Side-chain preferences of a nanobody against a cell division protein

The site on this cell division protein mixes nonpolar methionine and leucine side chains with small polar residues and exposed backbone, spread over helices, strands and loops. A binder must cover the nonpolar surface while supplying hydrogen bonds to the polar groups that it takes away from water. Every structure and every verdict on binding here comes from a computed prediction, not a measurement.

Target sequence: MNTFDKVKQIAEANKEGFTISLLDFQTPKNGYCVAMKMTQDSFGDEGLKRVIEIAKQSTYVVGGWYDNQSKRFYYDCVMIVEELQAALSLGRANEQLAIFDIGNANVIEL

Starting nanobody: QVQLQESGGGLVQAGGSLRLSCAASGSLSSLNVMGWYRQAPGKQREFVAISYGGITDSAGSVKGRFTISRDNAKNTVYLQMNSLEPEDTAVYYCNVEKGLSHYWGQGTQVTVSA

Co-folded model of the target and the binder:
């Protein structure tokens, strides 16, 4: 099963949201998840292909969630940032509404 | 693996300028996050500036005075520090994020005298 198919399988099982490494298909254990602005509005199969390509050049981390209003699966290339203030700065610079604290399973609104 | 070498620190009078450099060894793309952090004695390490994919940002306390820049061909990130204040005295660390790994330099001391 190739990377695209495996991520898509994980996404369909986790419509509320997922964040996985393309290296082992597991959720990173620590840090803050910050989505990249450049993958904003990436949805569907074409969006996922683009997000995977960007992730392979950078973080190897992909996230996504299903939006019931639009009936679309959105995908993101995700940065895993260790320091909170850097994560907040990047989140704002990437125009994100929130970042995610992996270790505490907590959403931090911006 | 990535190794980081900071340089450019030193002693400077308030109002002065310094330019820090951090050269990274290994394979990096412009989408790998590179940044600067600092730690003053008795304080926690704090964010200073960050760069990836042509996007830059800096901490509010240094905004307008410090500028991060990057030469992707040399795998090098710079921190131009202007209008230095005694409160900027710290060890400055370079950081690179590649995949799930975070690499830190050994740091370079910046001392700003009144």
């Amino acid at each position: 099963m190739n990377t695209f198919d495996k991520v898509k399988q994980i996404a369909e099982a986790n419509k509320e949201g997922f964040t996985i490494s393309l290296l082992d298909f597991q959720t990173p254990k620590n840090g803050y998840c910050v989505a990249m602005k450049m993958t904003q509005d990436s949805f569907g199969d074409e969006g996922l292909k683009r997000v995977i390509e960007i992730a392979k050049q950078s973080t190897y981390v992909v996230g996504g969630w299903y939006d019931n209003q639009s009936k679309r699966f959105y995908y993101d290339c995700v940065m895993i940032v260790e320091e909170l203030q850097a994560a907040l700065s990047l989140g704002r610079a990437n125009e994100q509404l929130a970042i995610f604290d992996i270790g505490n399973a907590n959403v931090i609104e911006l | 693996q990535v190794q980081l070498q900071e340089s450019g620190g030193g002693l400077v009078q308030a109002g002065g300028s310094l330019r820090l450099s951090c050269a990274a060894s290994g394979s990096l793309s412009s989408l790998n996050v590179m940044g600067w952090y600092r730690q003053a004695p008795g304080k926690q390490r704090e964010f200073v500036a960050i760069s990836y994919g042509g996007i830059t940002d800096s901490a509010g306390s240094v905004k307008g005075r410090f500028t991060i820049s990057r030469d992707n061909a040399k795998n090098t990130v710079y921190l131009q520090m202007n209008s230095l204040e005694p409160e900027d005295t710290a060890v400055y660390y370079c950081n690179v994020e590649k995949g799930l790994s975070h690499y830190w330099g050994q740091g370079t001391q910046v001392t700003v005298s009144a």

Numbering is sequential along each chain and follows no antibody scheme. Residues belong to the nanobody unless marked as the target's.

At the start, S29 and N32 of CDR1 hydrogen bond to the backbone of target Q57 and S58, respectively. V33 and the CDR2 residues I50 and Y52 together cover target M36, M79 and L90, and H102 of CDR3 bonds to the backbone of target I80. Each round mutates the parent, the best design so far.

Round 1. What D57E and K98R do is boost predicted binding. In CDR2, D57 hydrogen bonds to target S89, whereas the longer E57 lies against target A93. In CDR3, K98 only grazes target S58, whereas R98 rests on target Y60, plausibly because a flat guanidinium group suits an aromatic ring. E97 gains contact with target T59 and M79, although G99 loses its backbone bond to target S58. Neither mutation can be credited alone, and both are carried forward.

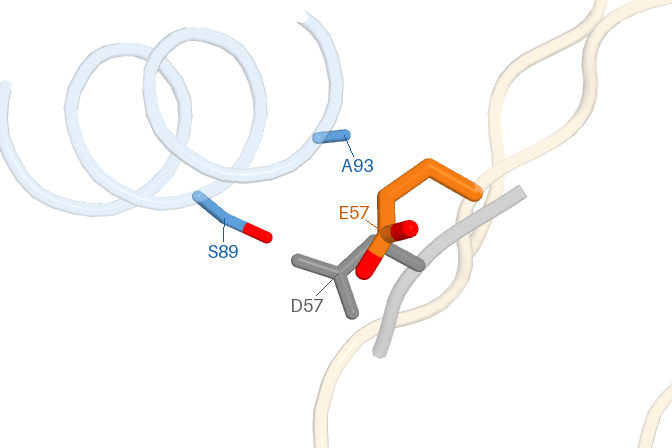
D57E is shown with target S89 and A93, with the old side chain in gray, the new one in orange and target residues in blue. Throughout, dashed lines are the polar contacts of just the one model drawn; only those that persist from model to model count as bonds in the text.

Round 2. S29K and G54D push predicted binding upward. S29 bonds to the backbone of target Q57, while K29 both hydrogen bonds to that residue and lies against it. Position 54 in CDR2 has no persistent target contact before or after. The longer lysine is the more visible explanation, though its effect is not isolated. Both mutations join the parent.

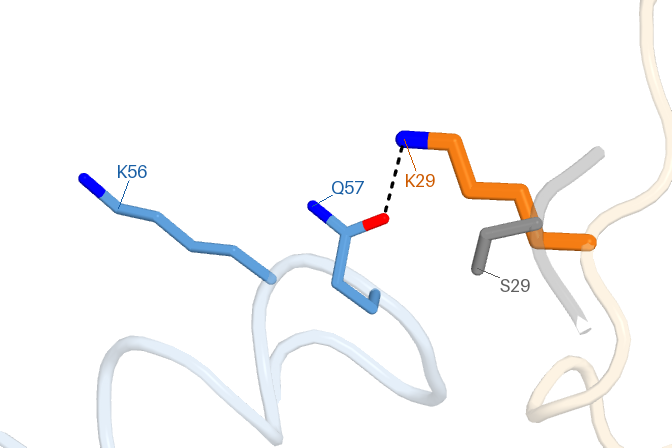
S29K is shown with target K56 and Q57.

Round 3. I55L with L100E is likely a large setback for predicted binding. L100 in CDR3 contacts target S21, Q26, T27 and P28. E100 keeps only the proline contact and sits near target D24, where like charges probably repel. R98 also leaves target Y60, while position 55 in CDR2 stays at the fringe of the interface. The parent is kept.

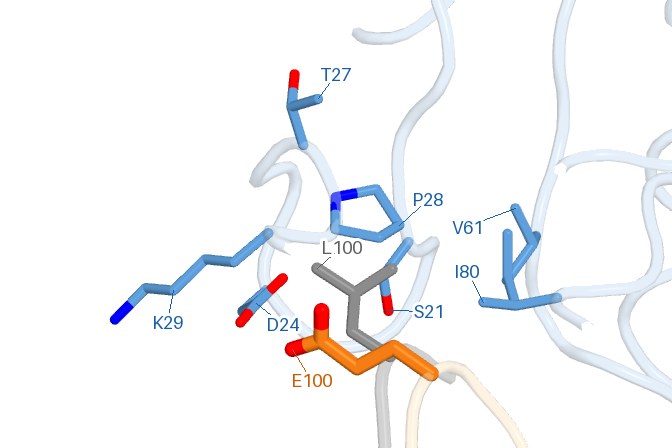
L100E is shown with target S21, D24, T27, P28 and I80.

Round 4. The model suggests that N32Q and G99V leave affinity far lower than before. Q32 touches target T59 but lacks the bond from N32 to the backbone of target S58. V99 reaches target L23 but lacks the backbone bond that G99 now makes with target T59. Trading hydrogen bonds for simple contact appears costly along this target loop, and both mutations are dropped.

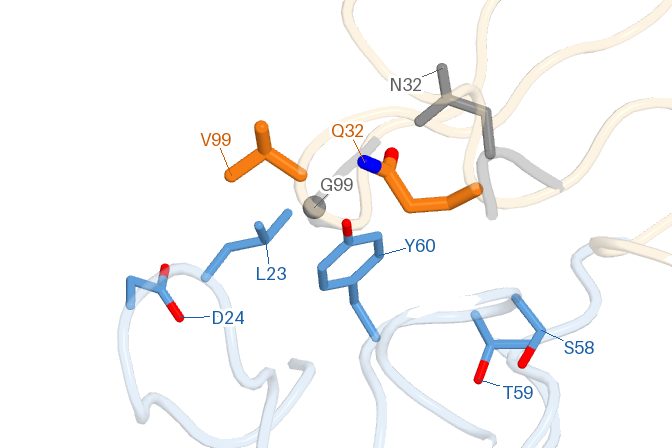
G99V and N32Q are shown with target L23, S58, T59 and Y60, with the old binder overlaid on the new pose.

Round 5. If the binder acquires V33W and H102M, the complex is expected to be far less stable. The variant cannot be placed reliably on the target, so its contacts are unknown. Tryptophan may be too large for the space V33 fills against target T59 and M79, and a methionine side chain cannot reproduce the bond from H102 to the backbone of target I80. The parent stands.

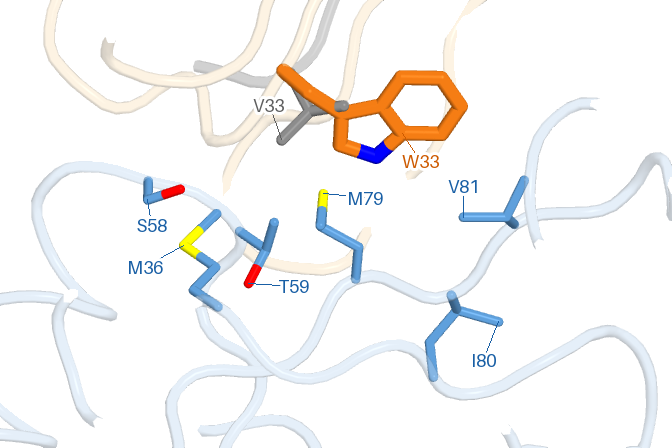
V33W is shown with target M36, T59 and M79, with the variant overlaid on the earlier design's pose.

Round 6. Against the target, the form with T56I and L100A is predicted to perform better than the parent. A100 gives up the leucine's contacts with target S21, Q26 and T27, keeps target P28 and adds target I80. The neighbouring G99 gains a backbone hydrogen bond to target S21, suggesting that the smaller side chain lets CDR3 settle closer. E57 gains contact with target L90 as Y52 loses it. Position 56 in CDR2 makes no lasting contact in either form, but could act indirectly. Both mutations are carried forward.

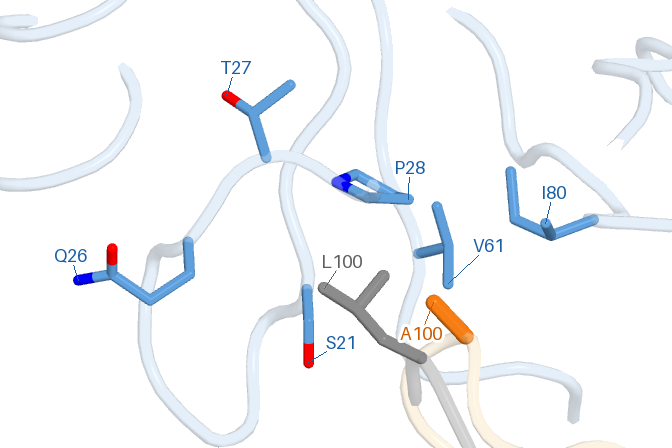
L100A is shown with target S21, Q26, T27, P28 and I80.

Round 7. What K29Q and I55Y do is sharply reduce predicted binding. Q29 still lies against target Q57 but no longer hydrogen bonds to it, while Y55 makes firmer contact with target A93. Hydrogen bonds from the L31 backbone to target S58 and from E57 to target S89 also disappear. The polar losses seem to outweigh the added contact, and the parent is kept.

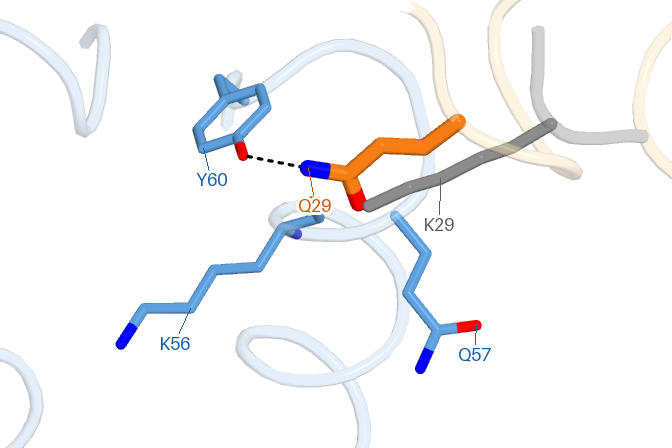
K29Q is shown with target K56, Q57 and Y60.

Round 8. E97Y and R98V push predicted binding steeply downward. In CDR3, Y97 preserves the glutamate's contacts, including a bond to the backbone of target I80. The short V98 loses target Y60 and only brushes target S58. The nanobody shifts, and CDR1 forms new bonds to target Q57 while losing those from K29 to target Q57 and from L31 to target S58. Arginine may help to set the binder's orientation. Neither mutation is kept.

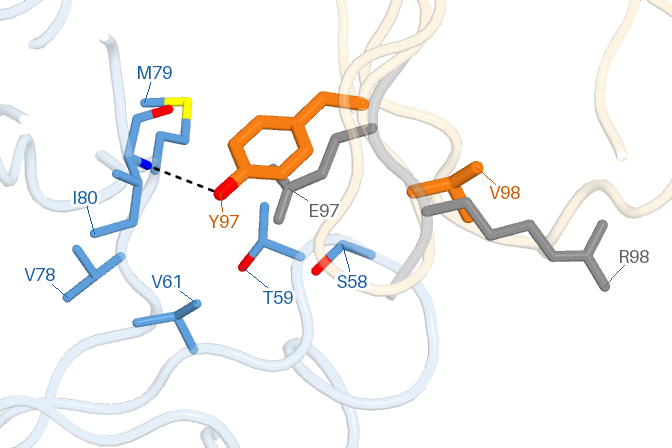
E97Y and R98V are shown with target S58, T59, M79 and I80, with the old binder overlaid on the new pose.

Round 9. V33I with I55F is likely a major setback for modelled affinity. I33 retains target M79 but loses target T59, as does E97, and the L31 backbone bond to target S58 breaks. F55 merely skims target A93. Even slight extra bulk at position 33 may disturb the fit, although the phenylalanine could share the blame. The parent is unchanged.

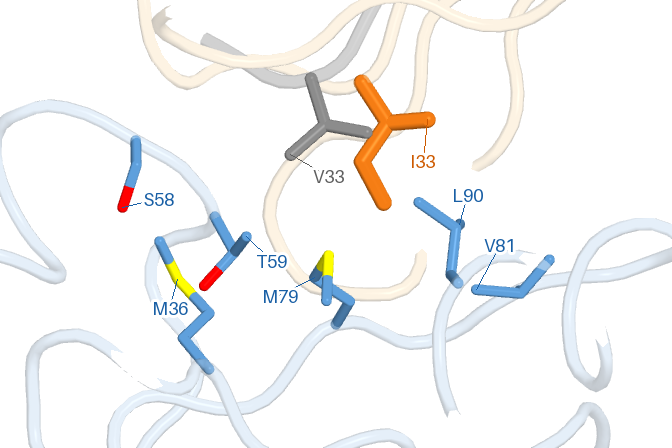
V33I is shown with target M36, S58, T59 and M79.

Round 10. The model suggests that E97Y and H102Y leave affinity much lower than before. Y102 keeps the histidine's bond to the backbone of target I80 and its contact with target E82, but Y97 lacks the glutamate's bond to that backbone. In CDR1, K29 and L31 lose their hydrogen bonds. Larger rings in CDR3 may tilt the binder enough to loosen CDR1. Both mutations are discarded.

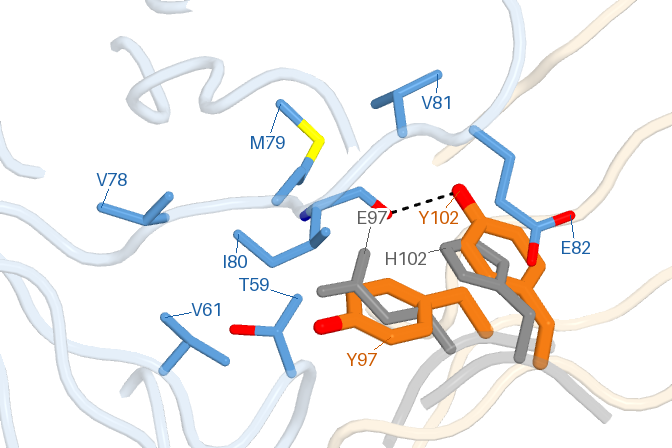
E97Y and H102Y are shown with target T59, M79, I80 and E82.

Round 11. Assuming the binder acquires K29Q and H102F, the modelled complex becomes far less stable. No dependable binding arrangement emerges, so any explanation rests on the parent's contacts. The phenylalanine ring cannot hydrogen bond to the backbone of target I80, and Q29 already lacks the bond to target Q57 in round 7. The parent stands.

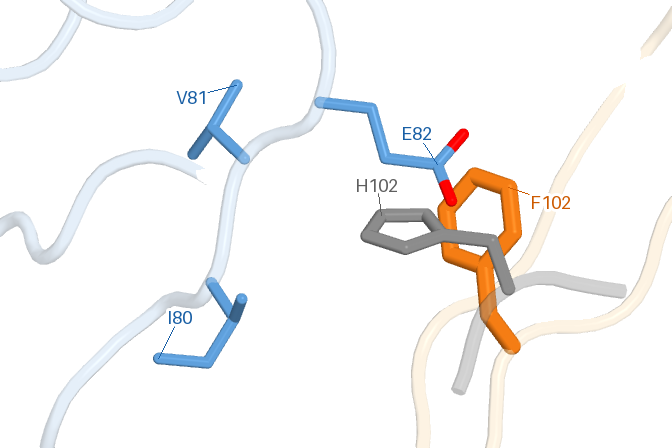
H102F is shown with target I80, V81 and E82, with the variant overlaid on the earlier design's pose.

Round 12. The form with G99R and H102Y is predicted to perform far worse than the parent. R99 contacts target L23 and hydrogen bonds to target Y60, but the glycine's backbone bonds to target S21 and T59 are gone. Y102 keeps the bond to target I80 and extends onto target V81. Although A100 picks up a backbone bond to target T59, K29 and L31 lose their hydrogen bonds. The parent's fit may depend on glycine's flexibility. Neither mutation is retained.

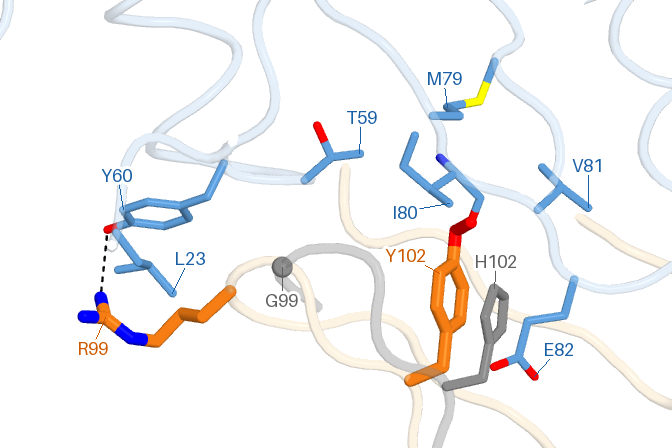
G99R and H102Y are shown with target L23, T59, Y60, I80 and E82, with the old binder overlaid on the new pose.

Round 13. What I50F and R98E do is greatly reduce predicted binding. The variant's position is too uncertain to assign contacts. Phenylalanine may crowd the helix where I50 meets target L90, and glutamate reverses the charge beside the ring of target Y60. The parent is kept.

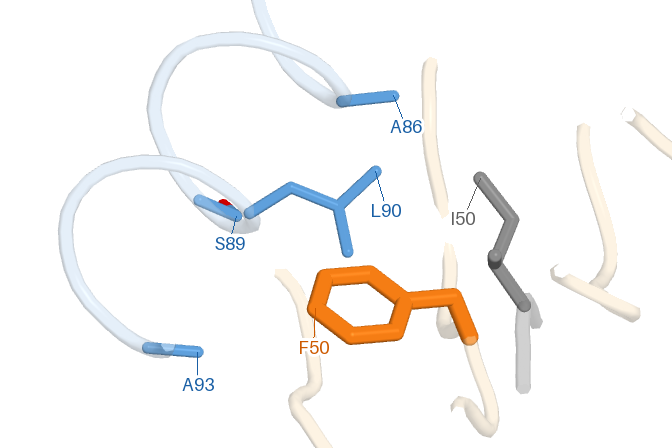
I50F is shown with target A86, S89, L90 and A93.

Round 14. K29N and H102Y push predicted binding far downward. Again the binder has no reliable placement. Asparagine may be too short to engage target Q57 as lysine does. Y102 can bond to target I80, as in rounds 10 and 12, so any harm from it more likely reflects size. Both mutations are dropped.

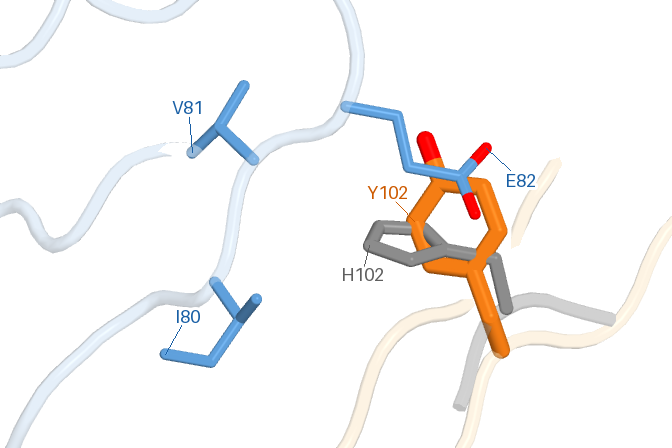
H102Y is shown with target I80, V81 and E82, with the variant overlaid on the earlier design's pose.

Round 15. Y52V with A100Y is likely a severe setback for computed binding. V52 keeps target M79 but loses target M36 and the hydrogen bond to target N94. Y100 adds contacts with target S21 and Q26 and a bond to target D24, yet K29 and L31 lose their hydrogen bonds. The new ring apparently either unseats the binder or fails to offset the ring removed. The parent is unchanged.

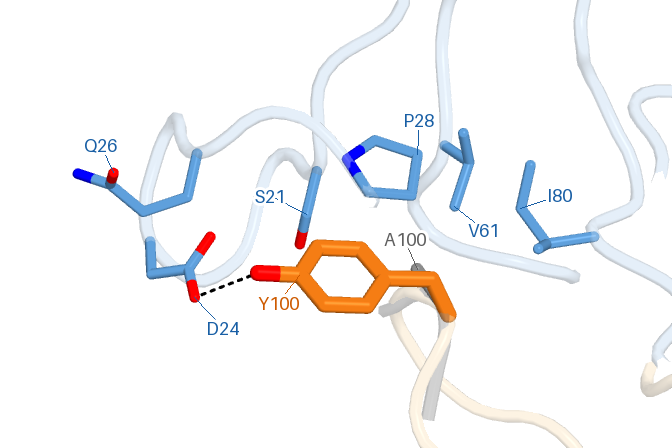
A100Y is shown with target S21, D24, Q26, P28 and I80.

Round 16. The model suggests that V33I and E97Y leave affinity far lower than before. I33 again loses target T59, while Y97 keeps the backbone bond to target I80 but no longer nestles against that residue. K29, L31 and N32 all lose their hydrogen bonds to the target's Q57 and S58 segment, suggesting that added bulk near target M79 dislodges CDR1. Neither mutation is kept.

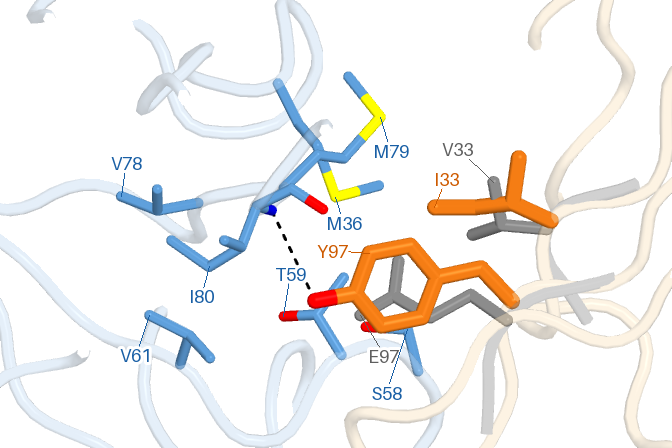
E97Y and V33I are shown with target S58, T59, M79 and I80, with the old binder overlaid on the new pose.

The best design is that of round 6, which carries S29K, G54D, T56I, D57E, K98R and L100A. Its interface is confidently modelled, and it is predicted to bind far better than the start.

Final nanobody: QVQLQESGGGLVQAGGSLRLSCAASGSLKSLNVMGWYRQAPGKQREFVAISYGDIIESAGSVKGRFTISRDNAKNTVYLQMNSLEPEDTAVYYCNVERGASHYWGQGTQVTVSA

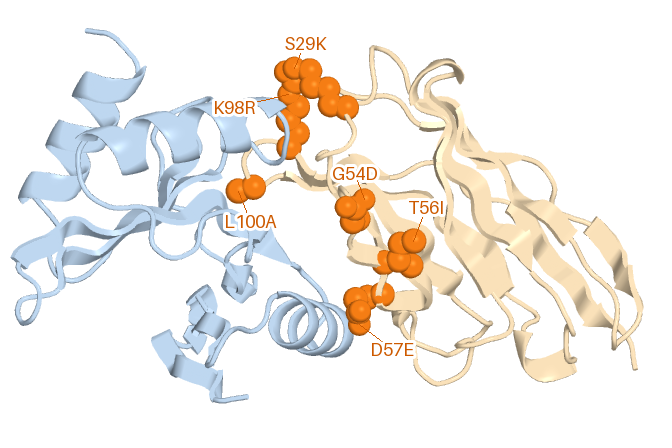
The final complex is shown with the target in pale blue, the binder in pale orange and the side chains that differ from the start as orange spheres.

The predictions favor a binder that keeps its hydrogen bonds to target Q57, S58, T59 and I80. These come from a long lysine at 29, the L31 backbone, a short amide at 32, the backbone of glycine at 99, glutamate at 97 and histidine at 102. The nonpolar patch of target M36, M79 and L90 suits compact V33 and I50 together with Y52, which also bonds to target N94. Framework F47 and the long E57 cover the helix around target S89. Arginine at 98 suits target Y60, and a small alanine at 100 fits against target P28 and I80.

The predictions disfavor extra bulk at 33, 50, 97, 99 and 102, aromatic residues at 55, shorter side chains at 29, 52 and 98, and an acid or large ring at 100. Because the mutations come in pairs, each of these preferences is an inference. The most consistent pattern is that new contacts do not rescue predicted binding when the CDR1 hydrogen bonds are lost.